Engineer: How does a nanobody grip a site that sets a helix rich in charged side chains beside a strand and cysteine-bearing loops? The target is the YlxR domain-containing protein from [Eubacterium] brachy.

Target sequence: MTRRNKTPYPMRKCVGCNISKNKEELFRISCHNDEIKVDIDGKAMGRGVYLCKNEQCLDRAVKRKSFYRAYGKQLPEKEENWLREKIRKEKNE

Starting nanobody, numbered sequentially along the chain: QVQLVESGGGLVQAGGSLRLSCAASGSILKNSLAGWYRQAPGKQRELVAAINSEGNTNYADSVKGRFTLSRDNAKNTVYLQMNSLKPEDTAVYYCNVFSGTDYWGQGTQVTVSS

Folding the sequences together gives this model.
């Protein structure tokens, strides 16, 4: 008999560090109709890939081609820059 | 230049314990992503345990409750305590540290006899 997780909130694994966190602590990236986007609302269509909000996890995911494995293409530069700027802005405030 | 040196592998009876160590040259562990991977003959390398810069950990389902990952930043060392070992844990175990780029150790053999 499978044991149920007693945690009341959804957990997702970061593709950078492979550690599960509350999905609210993670960026969600999605791919729909061959277009990769950062999913700000949590409502974007497509399979989600999740990432901790720090540069180490972003850098590792890019270096290990995690988005390429999930979606068949790399994270576009625009989305990578947006994520990096968000991380840095939040850290400095 | 960063080097990782694994130690603590060897031959052990089923049900036994081993403690793997991964010593890093330089002071890179404090802000790093670290972990252990393993590769059995004829299989792909798989994640065993991971620890982030905040000390959060994750374990493969096959080792949960038996293995404990820890980090000692003062010694620049990551440890994997392996209890209740099974023959299926037999593999080469590799230390991994990511700090800007991936660093890998050369591997240490763990053999669990039945």
């Amino acid at each position: 008999m499978t044991r149920r997780n007693k945690t009341p909130y959804p957990m997702r694994k970061c593709v950078g560090c492979n550690i599960s966190k509350n999905k609210e602590e993670l960026f969600r990236i999605s791919c729909h109709n061959d277009e990769i986007k950062v999913d700000i609302d949590g409502k974007a269509m497509g399979r989600g890939v999740y990432l901790c909000k720090n540069e180490q996890c972003l850098d590792r995911a890019v270096k290990r081609k995690s988005f390429y494995r999930a979606y068949g293409k790399q994270l576009p530069e625009k989305e990578e820059n947006w994520l990096r700027e968000k991380i840095r802005k939040e850290k400095n405030e | 230049q960063v080097q990782l040196v694994e130690s603590g592998g060897g031959l052990v009876q089923a049900g036994g314990s081993l403690r793997l160590s991964c010593a890093a040259s330089g002071s890179i562990l404090k802000n790093s992503l670290a972990g252990w991977y393993r590769q059995a003959p004829g299989k792909q390398r798989e994640l065993v345990a991971a620890i982030n810069s905040e000390g959060n950990t994750n374990y493969a389902d096959s080792v949960k409750g038996r293995f404990t990952l820890s980090r000692d930043n003062a010694k620049n060392t990551v440890y994997l305590q392996m209890n209740s070992l099974k023959p299926e844990d037999t593999a080469v175990y590799y230390c991994n540290v990511f700090s800007g780029t991936d660093y890998w150790g050369q591997g240490t053999q763990v053999t669990v006899s039945s």

Analyst: The structures and every shift in binding are predicted, not measured. In the starting model, binder L33, Y37, N96, F98 and D102 surround target R60, while binder L47 and N58 rest against target N18 and I19.

Engineer: Should the binder swap A50->F be avoided?

Analyst: Yes, predicted binding drops. A50, in CDR2, only grazes target I19. The variant has no reliable pose, so crowding by the ring is just an inference.

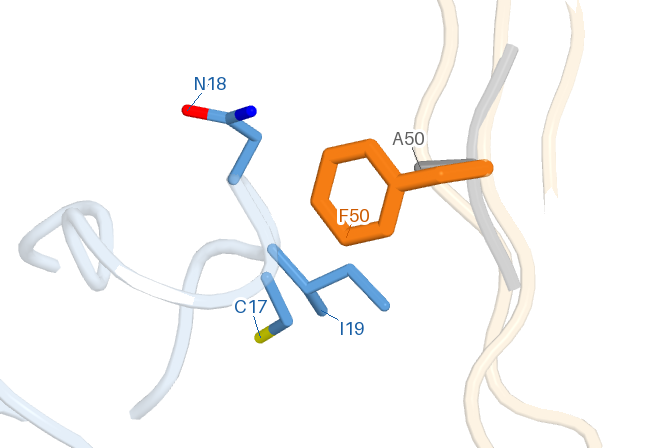
A50->F overlaid on the earlier pose near target C17, N18 and I19, with the old side chain gray, the new one orange and target residues blue. Each close-up shows one of several predicted models, with close polar atoms joined by dashes; the text counts only contacts that most of the models share.

Engineer: Does D102->T leave binding unchanged?

Analyst: No, computed binding falls sharply. D102, in CDR3, forms salt bridges with target R60 and R64. Threonine has no charge to pair with those arginines, and no convincing complex emerges.

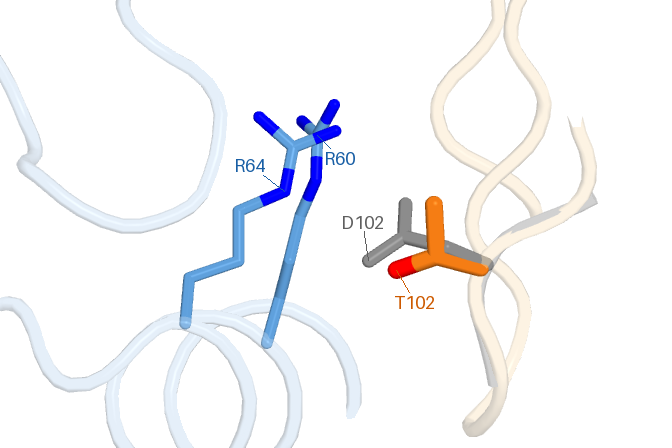
D102->T overlaid on the earlier pose, with target R60 and R64.

Engineer: Would the T101->M variant bind weaker than the running best, or stronger?

Analyst: Much weaker, the prediction says. T101, in CDR3, merely brushes target K63, and the variant's placement is uncertain. So slight a contact doesn't explain the loss.

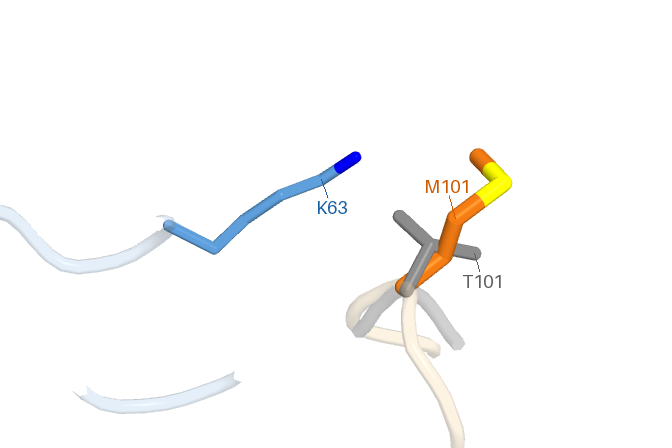
T101->M overlaid on the earlier pose, with target K63.

Engineer: Should D102->Q be avoided?

Analyst: Yes, modelled binding drops steeply, with no dependable pose. Glutamine can hydrogen-bond but, like threonine, is neutral, which suggests that target R60 and R64 need the negative charge.

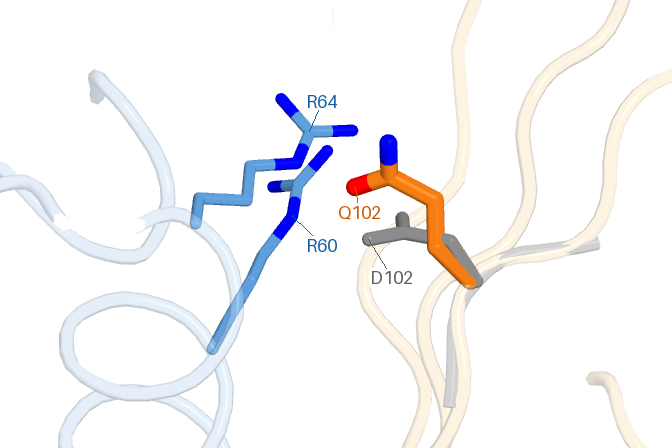
D102->Q overlaid on the earlier pose, with target R60 and R64.

Engineer: Does G100->E leave binding unchanged?

Analyst: No, predicted binding goes down. G100 skims target Q56 and K63, and the variant cannot be placed reliably. Glycine may allow a CDR3 backbone shape that glutamate resists.

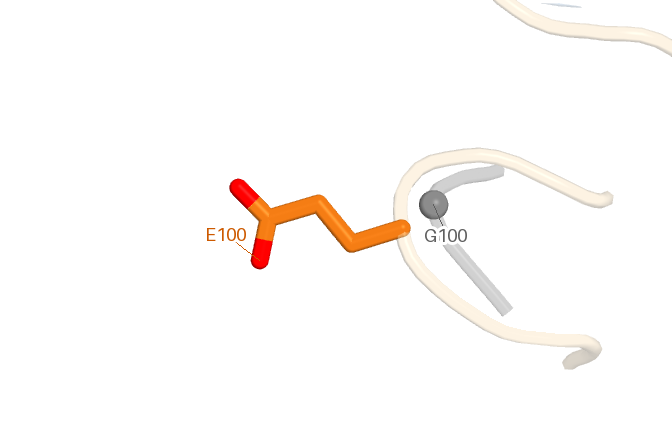
G100->E, with no target residue close enough to be drawn.

Engineer: Would F98->G bind weaker, or stronger?

Analyst: Far weaker, by prediction. F98, in CDR3, lies against target D59, R60 and K63. Glycine gives no settled pose, probably because the ring no longer covers the hydrocarbon portions of those side chains.

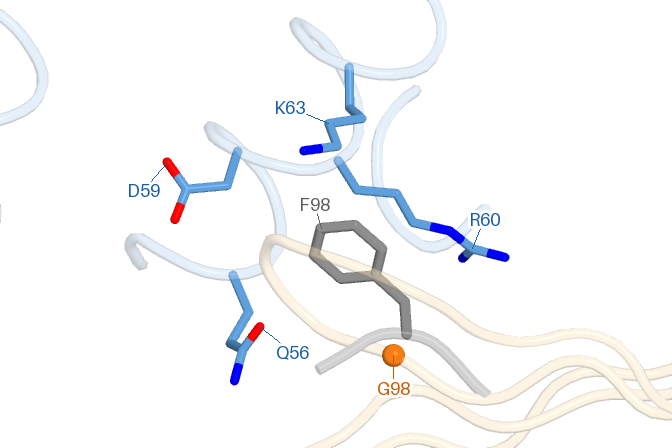
F98->G overlaid on the earlier pose, with target Q56, D59, R60 and K63.

Engineer: Should T101->E be avoided?

Analyst: Not necessarily; it's predicted to be about neutral. A glancing contact with target K63 becomes a salt bridge, but the cost of desolvating and ordering a long side chain may cancel the gain. The starting design remains the running best.

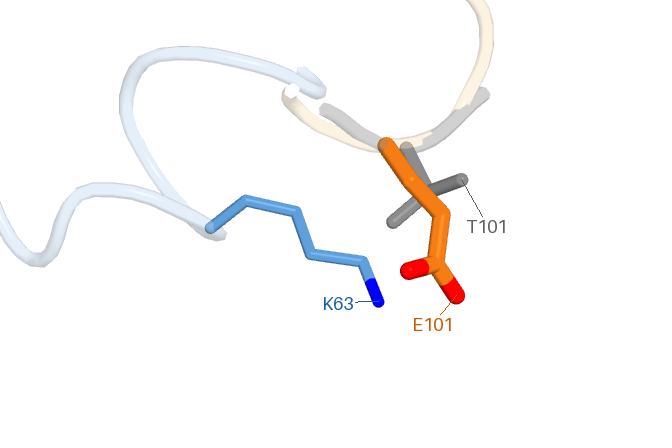
T101->E with target K63.

Engineer: Does N96->H leave binding unchanged?

Analyst: No, computed binding goes far down. N96, in CDR3, hydrogen-bonds to target R60. Histidine yields no trustworthy pose; its larger ring may not fit where the amide does.

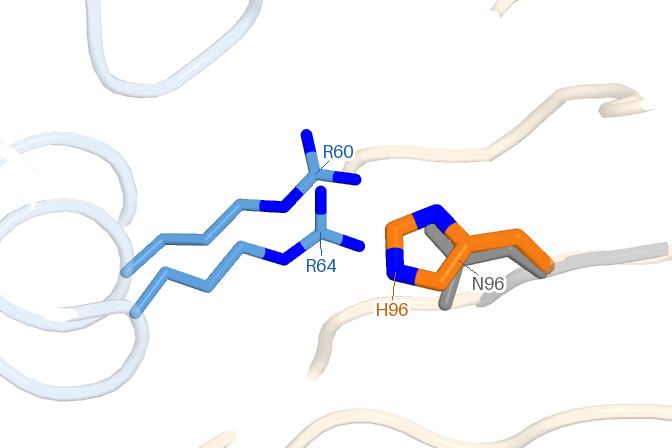
N96->H overlaid on the earlier pose, with target R60 and R64.

Engineer: Would N52->Y bind weaker, or stronger?

Analyst: It is expected to be much weaker. Binder N52, in CDR2, just reaches target K21. Tyrosine may be too bulky here, though there is no reliable pose to confirm that.

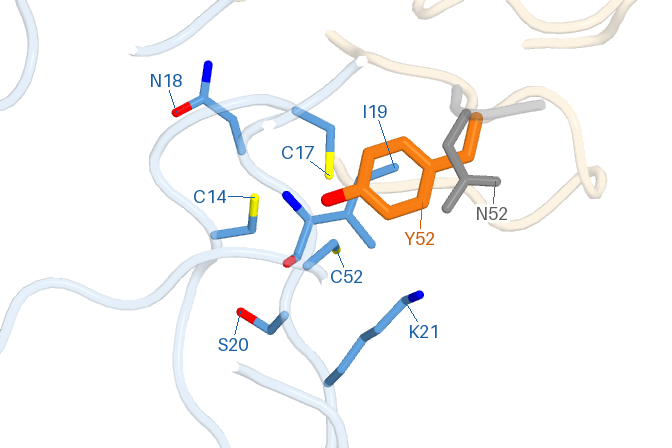
N52->Y overlaid on the earlier pose, with target residues including C17, I19 and K21.

Engineer: Should L33->Y be avoided?

Analyst: Yes, predicted binding drops heavily. L33, in CDR1, nestles against target Q56, C57 and R60. The variant finds no clear placement, suggesting that this niche cannot take a long, rigid aromatic group.

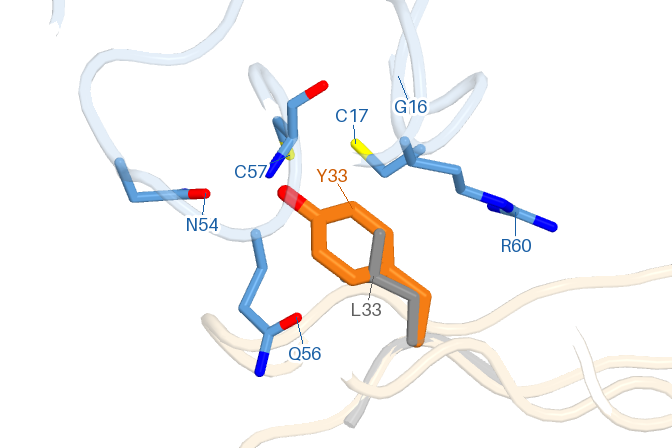
L33->Y overlaid on the earlier pose, with target residues including Q56, C57 and R60.

Engineer: Does N58->D leave binding unchanged?

Analyst: No, modelled binding goes up, and this variant becomes the running best. The CDR2 residue keeps its contact with target I19 and adds hydrogen bonds to the backbone and side chain of target S20. Aspartate is nearly the same size as asparagine but offers two acceptor oxygens, which plausibly suits those donors.

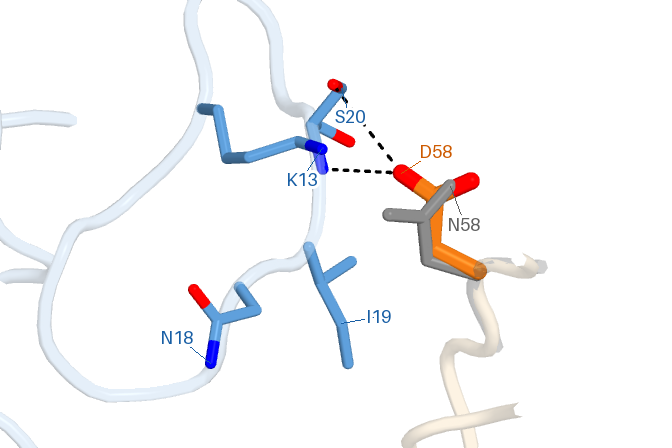
N58->D with target K13, N18, I19 and S20.

Engineer: Would adding T101->D make binding weaker, or stronger?

Analyst: Stronger, by prediction, so it is carried forward with N58->D. T101 has no steady contact in the running best, whereas aspartate leans on target K63 and forms a salt bridge with it. Glutamate also makes that bridge without a gain, so the shorter side chain may matter, although the two variants also differ at binder position 58.

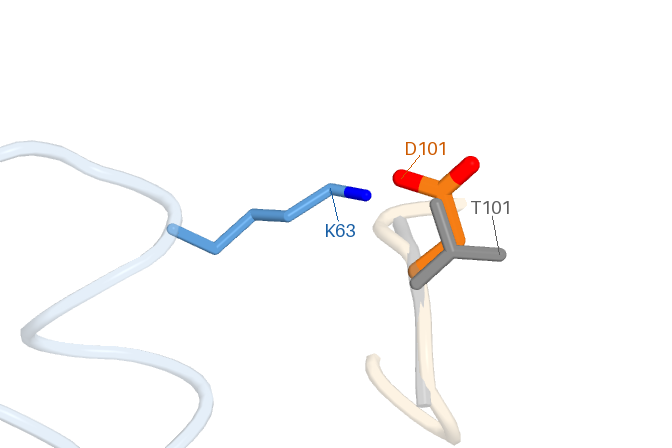
T101->D with target K63.

Engineer: Should F98->E be avoided?

Analyst: Yes, computed binding drops sharply, leaving no credible pose. Target R60 and K63 are positive, but glutamate gives up the ring's broad surface and may repel target D59. Together with the glycine result, this points to a need for packing.

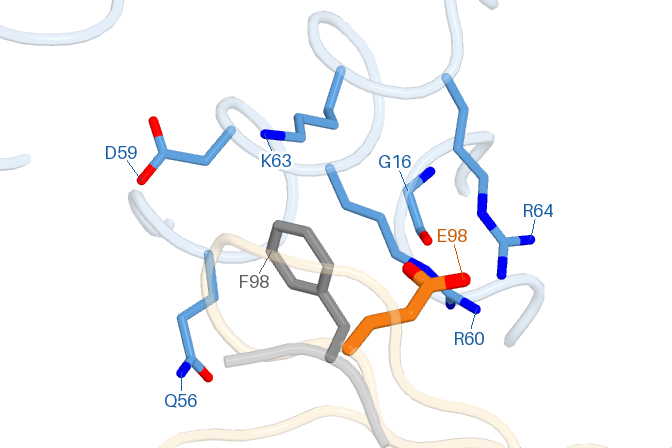
F98->E overlaid on the earlier pose, with target residues including D59, R60 and K63.

Engineer: Does N52->I leave binding unchanged?

Analyst: No, predicted binding falls a long way. In the running best, binder N52 sits against target I19; isoleucine meets target C17 and N54 instead. Binder Y37 loses its hydrogen bond to target R64, binder E54 its salt bridge with target K21, and binder N56 its contact with target I19. The branched, nonpolar side chain seems to shift CDR2 away from its partners.

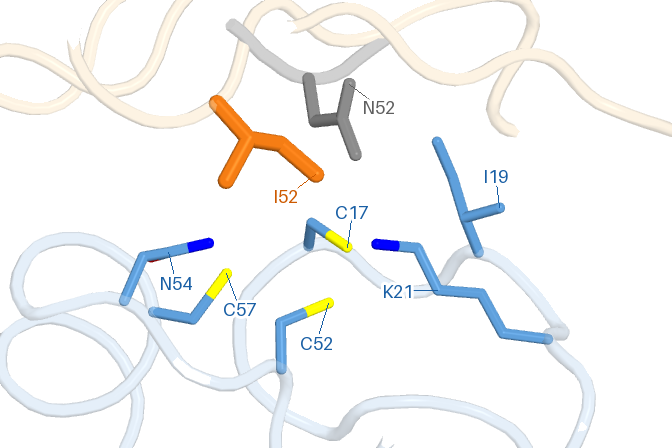
N52->I with target residues including C17, I19, K21 and N54.

Engineer: Would A50->F bind weaker or stronger on the present running best?

Analyst: Much weaker, in the model. Alanine now rests on target I19, while phenylalanine reaches target C17 and R60. Binder N52 gains contact with target C17, and binder S53 a hydrogen bond to target N54. But binder Y37 and D58 lose hydrogen bonds to target R64 and S20, and binder L47 leaves target N18. The ring probably wedges the interface into a poorer fit.

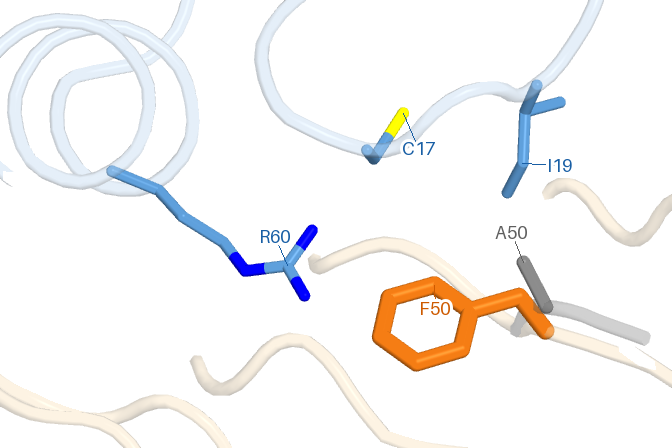
A50->F with target C17, I19 and R60.

Engineer: Should L33->I be avoided?

Analyst: No, it boosts predicted binding and is kept. Both isomers touch target C17, Q56, C57 and R60, so the visible changes lie elsewhere. Binder N52 and S53 gain contacts with target C17 and Q56, and binder E54 hydrogen-bonds to target N54. Binder N31 and Y37 lose hydrogen bonds to target Q56 and R64, and binder L47 parts from target N18. Branching nearer the backbone may seat CDR2 better, but A50->F makes some of the same trades, so contacts alone don't explain the gain.

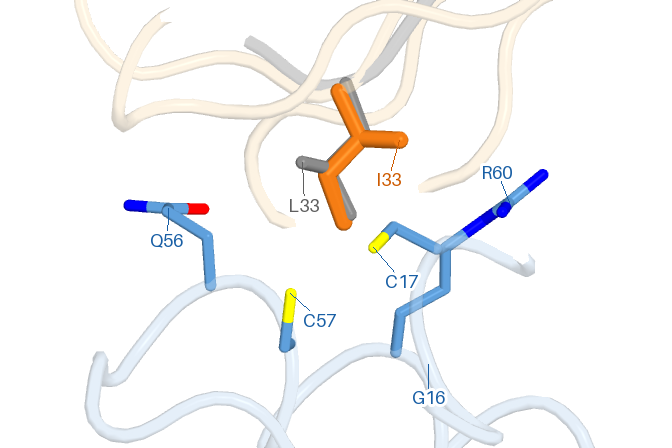
L33->I with target G16, C17, Q56, C57 and R60.

Engineer: Which design is best overall?

Analyst: L33->I/N58->D/T101->D, which has a confidently modelled interface and is predicted to bind far better than the start.

Its sequence: QVQLVESGGGLVQAGGSLRLSCAASGSILKNSIAGWYRQAPGKQRELVAAINSEGNTDYADSVKGRFTLSRDNAKNTVYLQMNSLKPEDTAVYYCNVFSGDDYWGQGTQVTVSS

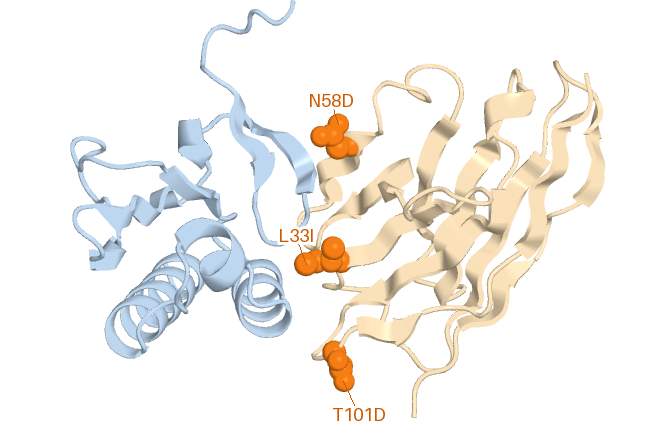
The whole final complex, target pale blue and binder pale orange, with the side chains changed by L33->I/N58->D/T101->D as orange spheres.

Engineer: What does this target want from a binder?

Analyst: The predictions favor enclosing target R60 with four binder residues: an aliphatic side chain at 33, preferably isoleucine, a small amide at 96, an aromatic ring at 98 and a carboxylate at 102. Along target I19, S20 and K21, they favor a binder with small A50, polar N52 and hydrogen-bonding D58, supported by E54 and N56. They also favor aspartate at binder 101, although its bridge to target K63 is not among the final model's contacts.

They disfavor large rings at binder 33, 50, 52 and 96, isoleucine at 52, glutamate at 100, methionine at 101, neutralizing D102 and removing the F98 ring. Added negative charge appears to help where a short side chain meets a partner without sacrificing packing.